Designing a minibinder against a Flavobacteriaceae lipocalin-like protein

A phenylalanine stands out on one strand of the target, offering an aromatic ring amid histidines, lysines and aliphatic side chains. The target is a lipocalin-like domain-containing protein from unclassified Flavobacteriaceae, and the sequence shown may be a single domain of it. Every structure and outcome here is a computed prediction, untested by experiment.

Target: MSKSLLIIMMLIFTGCKDAIKPANLNKLNGYWKIDCITHKNETFHLKGAAKLVDFYEISNQNGVRKKVQPKFDNKFSVTEDLNNFKIVFEGNDCFMKFETLWDQWQEKIIILNNYELIIEHQNNRYHYSRFKKID

Starting design: MSKTFELTDEEQKMFDEAFEKAIETGTNDALNEAIKKLIERFGNKSEEAAKLLYAIMDKYRIMR

In silico complex, binder last:
């Protein structure tokens, strides 16, 4: 076995460090506010009134997403609608596959870290940042 | 080069209030009415802005 082949294989493995991994999915937990939506070269800004917040709870690649609205007393109004999803990896891509009583669809996670969440659906990218609940 | 679109303060307030009603009532009636008004502003001027506005609406619908 040639030394050049071994080096190439090692480089391939290290090149995947920035991909979303199962161990990083816990970063999805919490509250996310939308900042903007982008499509190609166009951006639609929401002024960040913080009225439109998503809450995620995920464990073992299964999760729920809820739409919530912050209230004056640090409480949330919560819809009864839950969007259950499963995480599915397809190559280097990470999908949230949603299923409700009426619909099935998927959204791709483009970026997920402690500060930023970017989701893609139908060629639109949804850019989120952390929502900080006021104590 | 990027193009940006923004709601006015009044439009953002109207949309926020419609979302609040949607949460309270469990229906999308207020959101549908608000988006209809917003589409009249953007749909006449840019097909792409209208598509982005529809994407916002789809994201904030109450789904069952």
């Amino acid at each position: 076995m040639s030394k050049s082949l071994l080096i190439i294989m090692m480089l391939i493995f290290t090149g995947c460090k920035d991909a979303i991994k199962p161990a990083n999915l816990n970063k999805l937990n919490g509250y996310w506010k939308i900042d903007c939506i982008t499509h190609k070269n166009e951006t639609f800004h929401l002024k960040g009134a913080a009225k439109l917040v998503d809450f995620y709870e995920i464990s073992n690649q299964n999760g729920v997403r809820k739409k919530v609205q912050p209230k004056f007393d640090n409480k949330f109004s919560v819809t009864e609608d839950l969007n259950n999803f499963k995480i599915v990896f397809e190559g280097n891509d990470c999908f949230m596959k949603f299923e409700t009583l009426w619909d099935q669809w998927q959204e791709k996670i483009i970026i997920l870290n402690n500060y930023e969440l970017i989701i893609e659906h139908q060629n639109n990218r949804y850019h989120y940042s952390r929502f900080k609940k006021i104590d | 080069m990027s193009k940006t679109f923004e709601l006015t303060d009044e439009e953002q307030k109207m949309f926020d209030e419609a979302f609040e009603k949607a949460i309270e009532t469990g229906t999308n009636d207020a959101l549908n009415e608000a988006i209809k008004k917003l589409i009249e502003r953007f749909g006449n001027k840019s097909e792409e802005a209208a598509k982005l506005l529809y994407a916002i609406m789809d994201k904030y619908r109450i789904m069952r």

The 64-residue binder has a short strand and three helices. Its strand pairs with the target around that phenylalanine, Phe44, while its first and third helices lie against neighboring strands and loops. Each round replaces binder residues in the working design, the best so far, and is judged against it.

Round 1. Should phenylalanine 5 to tyrosine, leucine 7 to phenylalanine and isoleucine 62 to proline go into the working design? Binder strand residue Phe5 rests on target Glu42 and Phe44. In the binder's loops, Leu7 meets target Phe44 and Lys47, and Ile62 meets target Asp81. Prediction: yes, they seem to boost binding, and all are kept. Tyr5 preserves the strand pairing and adds a hydrogen bond to Glu42, Phe7 lies against Phe44, and Pro62 touches target Leu52. The added hydroxyl and ring plausibly suit this partly polar, partly aromatic strand, but no replacement can be credited alone.

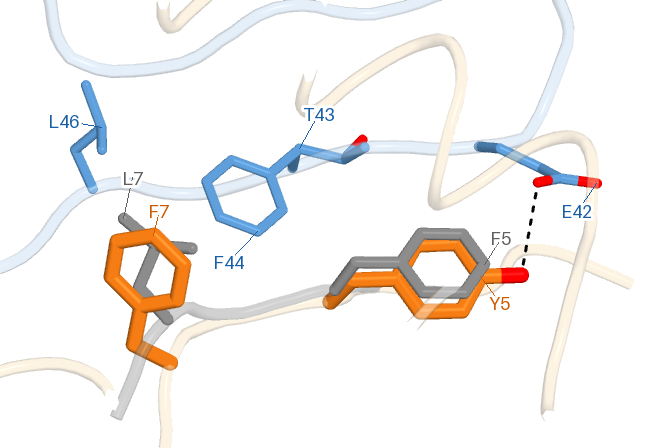
Phenylalanine 5 to tyrosine and leucine 7 to phenylalanine near target Glu42, Phe44 and Leu46, with old side chains gray, new ones orange and target residues blue. Each close-up shows one of several predicted models, with close polar atoms joined by dashes; only those that persist from model to model count as bonds in the text.

Round 2. Is methionine 63 to tyrosine an upgrade? Met63, in the binder's tail, has no lasting contact with the target. Prediction: yes, an upgrade, and it is carried forward. Tyr63 finds no steady partner either. Binder Lys59 gains a hydrogen bond to target Tyr128, so the benefit may be indirect.

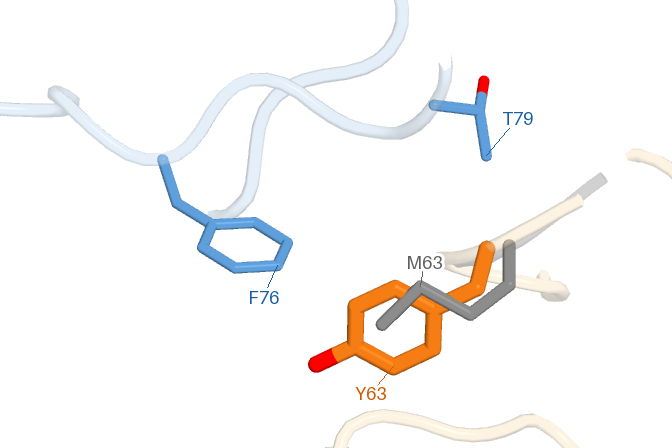
Methionine 63 to tyrosine, with target Phe76 and Thr79.

Round 3. What do glutamine 12 to glutamate and phenylalanine 19 to leucine do to affinity? On the first helix, Gln12 touches target Lys47, and Phe19 covers target Lys51 and Leu52. Prediction: they reduce it sharply and are dropped. Glu12 adds hydrogen bonds to the backbone of target Gly48 and Ala49, and Leu19 keeps the ring's partners. However, binder Ile56 leaves target Ile34 and Cys36, and binder Phe7 loses a backbone bond to Lys47. The new bonds may come at the cost of fit elsewhere.

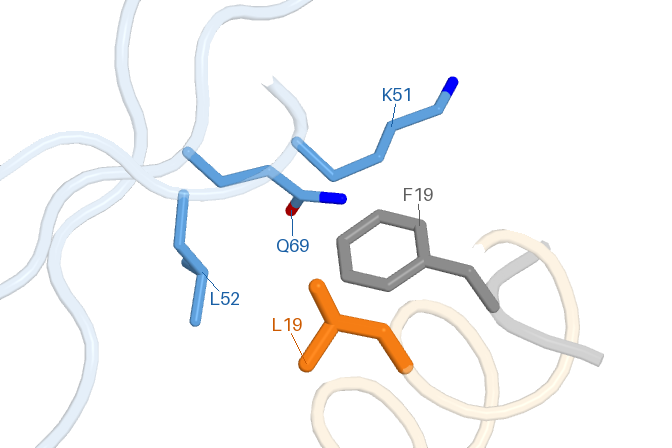
Phenylalanine 19 to leucine, with target Lys51, Leu52 and Gln69.

Round 4. Is the tyrosine 63 to leucine variant going to bind worse? The tail's Tyr63 has no steady target partner. Prediction: yes, worse, so tyrosine stays. Leu63 also lacks a partner, and binder Arg61 loses its backbone hydrogen bond to target Lys67. Tyrosine outperforms both methionine and leucine here, though direct contacts do not explain why.

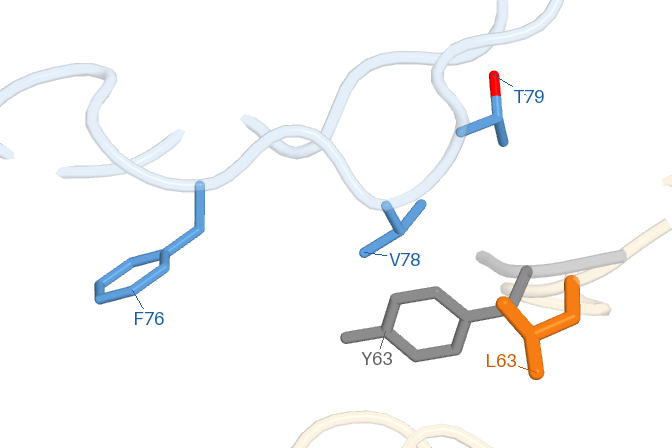
Tyrosine 63 to leucine, with target Phe76, Val78 and Thr79.

Round 5. Should threonine 4 to serine and alanine 55 to leucine go into the working design? Strand residue Thr4 leans on target His45, while Ala55, on the third helix, only grazes target Ile37, Asn124 and Tyr126. Prediction: yes, they seem to improve binding, and both are adopted. Ser4 makes only light contact, but Leu55 settles against Ile37 and Asn124, and binder Met57 reaches target Leu46. Leucine probably fills space that alanine leaves empty, although its effect is not isolated.

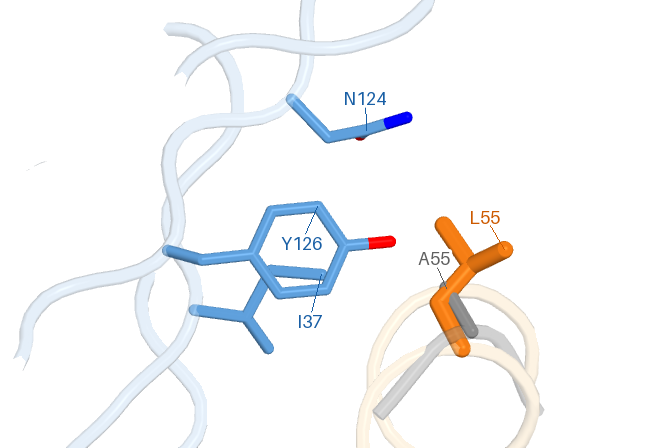
Alanine 55 to leucine, with target Ile37, Asn124 and Tyr126.

Round 6. Are tyrosine 5 to aspartate and proline 62 to phenylalanine an upgrade? Tyr5 pairs with the target strand, bonds to its Glu42 and covers its Phe44; Pro62 touches target Leu52. Prediction: no, a severe downgrade, and neither is kept. The variant has no reliable modelled placement, so its contacts cannot be read. Aspartate would remove a ring from Phe44 and put negative charge near Glu42, but the tail replacement may also contribute.

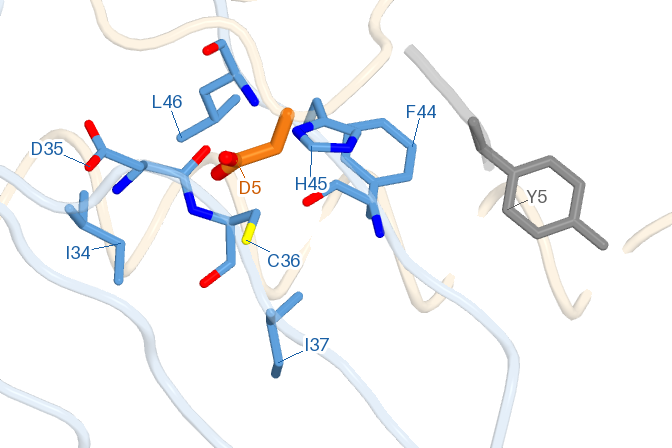
Tyrosine 5 to aspartate, overlaid on the earlier design's pose, with target residues including Phe44, His45 and Leu46.

Round 7. What does methionine 57 to isoleucine do to affinity? From the third helix, Met57 reaches target Leu46. Prediction: it reduces it, so methionine remains. Ile57 has no lasting target contact, and binder Pro62 parts from target Leu52. A long, flexible chain seems to reach Leu46 more easily than a branched one.

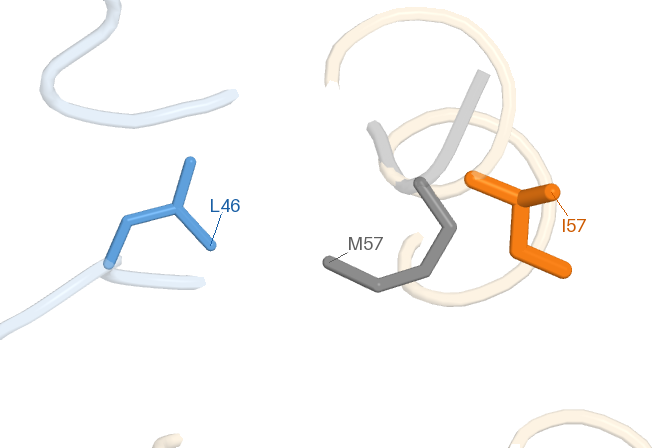
Methionine 57 to isoleucine, with target Leu46.

Round 8. Is the variant with methionine 1 to tyrosine and arginine 61 to tryptophan going to bind worse? The terminal Met1 brushes target Asn41, and the tail's Arg61 makes a backbone hydrogen bond to target Lys67. Prediction: yes, much worse, and it is set aside. Tyr1 finds no steady partner, and Trp61 loses that bond and only skims target Leu52. Binder Leu55, Ile56 and Met57 each lose some packing, suggesting that the bulky indole may unsettle the adjoining helix.

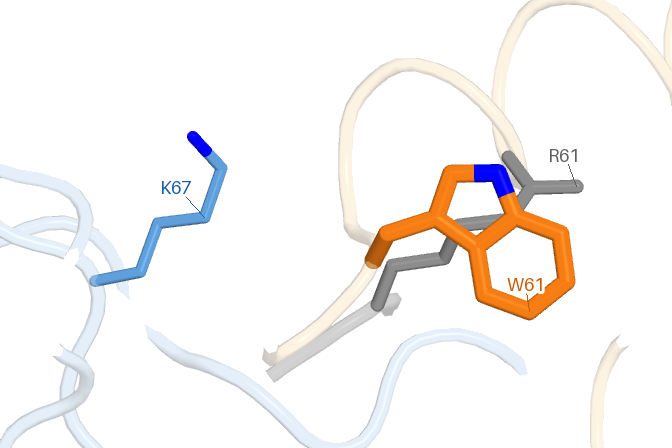
Arginine 61 to tryptophan, with target Lys67.

Round 9. Should phenylalanine 42 to methionine, leucine 52 to tyrosine and leucine 55 to threonine go into the working design? Phe42, on the binder's second helix, touches target Phe44. Binder Leu52 sits against target Ile37, Glu42, Thr43 and Phe44, and Leu55 against target Ile37 and Asn124. Prediction: no, they seem to undermine binding badly. The binder shifts, Met42 loses contact, and Thr55 touches only lightly. Tyr52 reaches target His39 and bonds to Glu42, while binder Tyr5 and Glu48 lose their bonds to Glu42 and His39, respectively. Giving up both leucines' packing on Ile37 is a plausible cause.

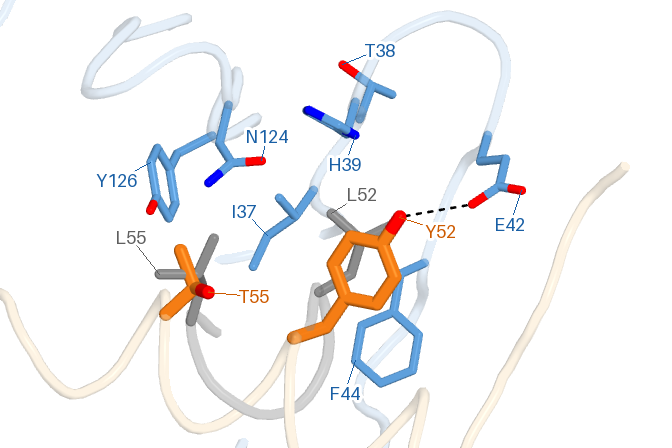
Leucine 52 to tyrosine and leucine 55 to threonine, with target residues including Ile37, His39, Glu42 and Phe44.

Round 10. Are glutamate 6 to aspartate and arginine 64 to glutamate an upgrade? Glu6, just past the binder's strand, touches target Lys47, and the terminal Arg64 grazes target Glu80. Prediction: no, more of a sidegrade, and the working design stands. Asp6 touches target His45 and forms a salt bridge with Lys47, while Glu64 lies against Glu80. Charges at the rim may matter little because water screens them.

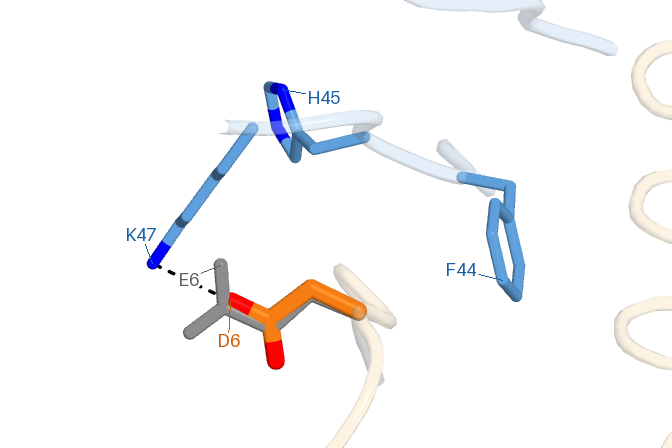
Glutamate 6 to aspartate, with target Phe44, His45 and Lys47.

Round 11. What do phenylalanine 42 to proline, leucine 55 to phenylalanine and methionine 57 to phenylalanine do to affinity? These helical residues touch the target at Phe44, at Ile37 and Asn124, and at Leu46, respectively. Prediction: they reduce it greatly and are discarded. The binder moves, Pro42 and Phe57 have no steady contacts, and Phe55 trades Ile37 for target His39. Proline may distort the second helix, and the rings may fit poorly where aliphatic chains sat.

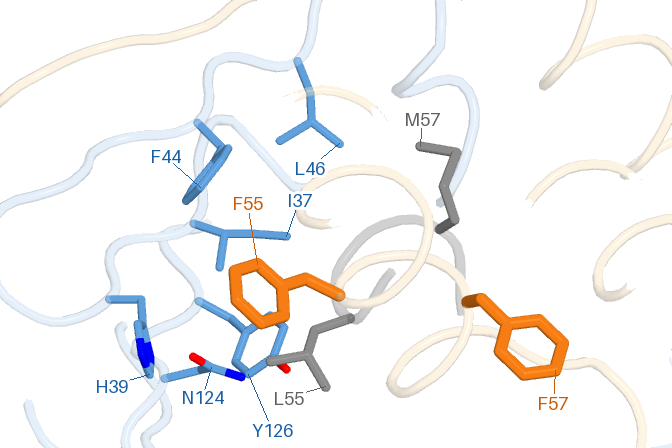
Leucine 55 and methionine 57 each to phenylalanine, with target residues including Ile37, His39, Leu46 and Asn124.

Round 12. Is the variant with glutamate 20 to aspartate and tyrosine 60 to methionine going to bind worse? First-helix Glu20 has no steady contact, whereas third-helix Tyr60 touches target Ile34, Leu46, Lys51 and Leu52. Prediction: no, better, and it becomes the working design. Asp20 remains unengaged, and Met60 keeps only Leu46 and Lys51. Binder Gln12 and Asp16 now rest against target Lys47 and Lys51, respectively. The slimmer methionine may let the first helix settle, though either replacement could be responsible.

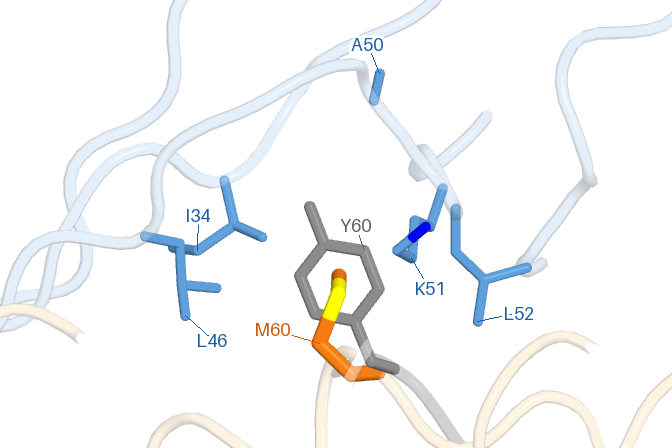
Tyrosine 60 to methionine, with target Ile34, Leu46, Lys51 and Leu52.

Round 13. Should lysine 59 to glutamate go into the working design? Third-helix Lys59 lies on target Ile34 and Tyr126, close to the like charge of target Arg65. Prediction: no, it seems to weaken binding. Glu59 keeps that packing and forms a salt bridge with target Lys67, but approaches the negative target Asp54. Binder Leu52 and Leu55 leave target Ile37, and binder Met57 leaves target Leu46. The new charge pairing may pull the helix off its hydrophobic seat.

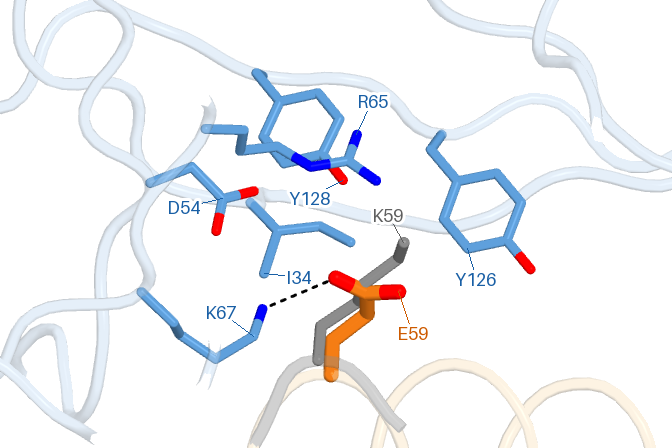
Lysine 59 to glutamate, with target residues including Ile34, Asp54, Arg65 and Lys67.

Round 14. Are lysine 3 to asparagine and arginine 64 to lysine an upgrade? Strand residue Lys3 pairs with the backbone of target Asn41 and Thr43 and touches target Glu42; Arg64 meets target Glu80. Prediction: no, a sidegrade, and neither is adopted. Asn3 keeps the pairing and bonds to Glu42, while Lys64 forms a salt bridge with target Asp81. Position 3 probably contributes mainly through its backbone.

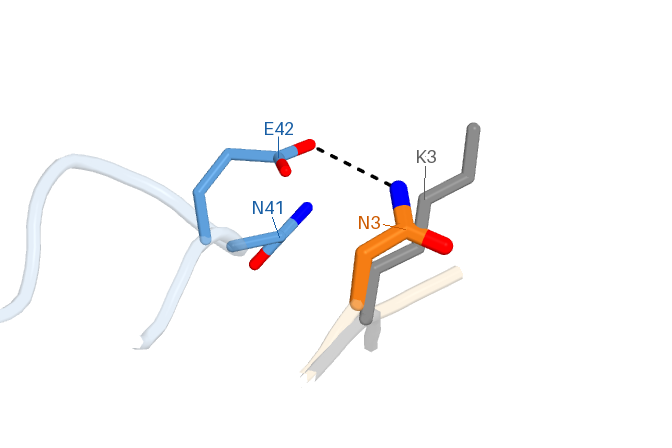
Lysine 3 to asparagine, with target Asn41 and Glu42.

Round 15. What does phenylalanine 42 to leucine do to affinity? Binder Phe42 reaches from the second helix to target Phe44. Prediction: it leaves it about the same, and the working design is unchanged. Leu42 still touches Phe44, although binder Lys3 and Tyr5 let go of target Glu42. Hydrophobic contact appears sufficient here without a ring.

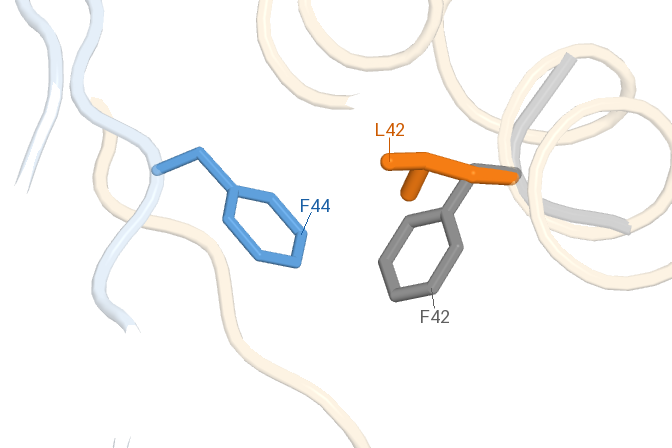
Phenylalanine 42 to leucine, with target Phe44.

Round 16. Is the variant with leucine 55 to alanine and methionine 60 to tyrosine going to bind worse? Leu55 sits on target Ile37 and Asn124, and Met60 on target Leu46 and Lys51. Prediction: yes, worse, so both reversions are dropped. Ala55 hardly reaches the target, and Tyr60 exchanges Lys51 for target Ile34. Lys51 also loses binder Phe15 and its salt bridge to binder Asp16, pairing with binder Asp20 instead. This agrees with rounds 5 and 12 without separating the two positions.

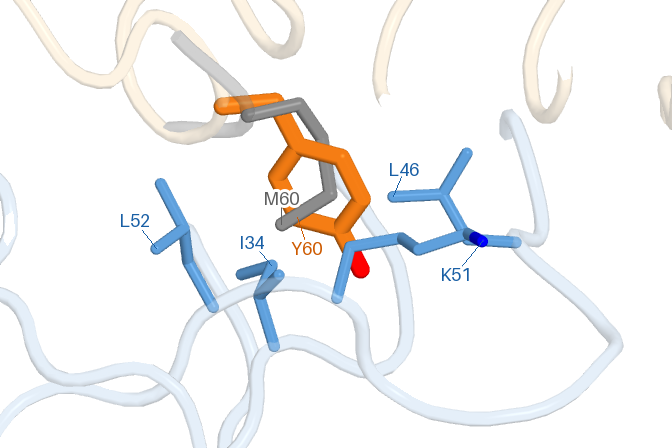
Methionine 60 to tyrosine, with target Ile34, Leu46, Lys51 and Leu52.

Round 17. Should lysine 59 to tyrosine go into the working design? Lys59 rests on target Ile34 and Tyr126, near target Arg65. Prediction: no, it seems to undermine binding severely. Tyr59 touches Ile34 and target Lys67 and bonds to target Asp54, but leaves Tyr126, while binder Ile56 loses Ile34. As with glutamate, new polar contacts seem to cost neighboring hydrophobic packing.

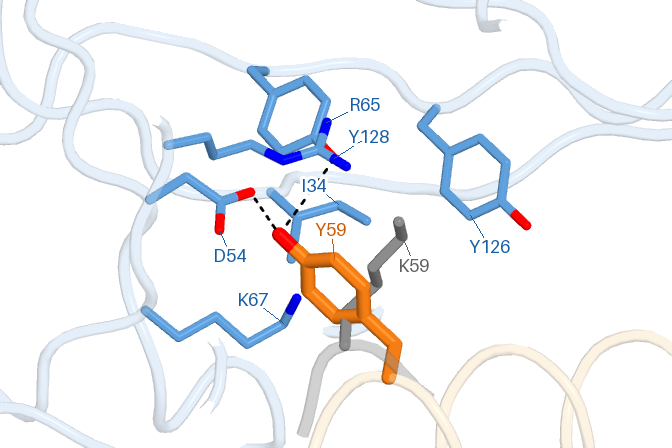
Lysine 59 to tyrosine, with target residues including Ile34, Asp54, Lys67 and Tyr126.

The best design is the one from round 12, predicted to bind far better than the start, with a confidently modelled interface. It carries Ser4, Tyr5, Phe7, Asp20, Leu55, Met60, Pro62 and Tyr63.

Final design: MSKSYEFTDEEQKMFDEAFDKAIETGTNDALNEAIKKLIERFGNKSEEAAKLLYLIMDKMRPYR

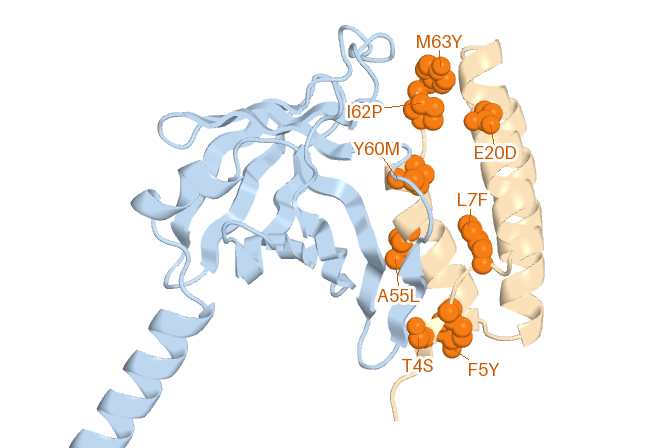
The whole final complex, with the target pale blue, the binder pale orange and side chains that differ from the start as orange spheres.

The predictions favor a binder that pairs its strand with target Asn41, Thr43 and His45 and surrounds target Phe44 with hydrophobic side chains: rings at binder positions 5 and 7, leucines at 52 and 53, and phenylalanine or leucine at 42. On the third helix, they favor aliphatic Leu52, Leu55 and Ile56 against target Ile37, and flexible methionines at 57 and 60 against target Leu46. Binder Phe15, Asp16 and Phe19 hold target Lys51, though several of these preferences rest on grouped replacements.

Lysine is preferred at binder position 59 despite the nearby target Arg65, and tyrosine at 63 for reasons that remain unclear, while positions 3, 6 and 64 appear tolerant. The predictions argue against isoleucine at 57 and, less conclusively, against aspartate at 5, proline at 42, tryptophan at 61 and rings at 52, 55 or 57. Above all, they disfavor gaining a hydrogen bond or salt bridge at the expense of the third helix's hydrophobic fit.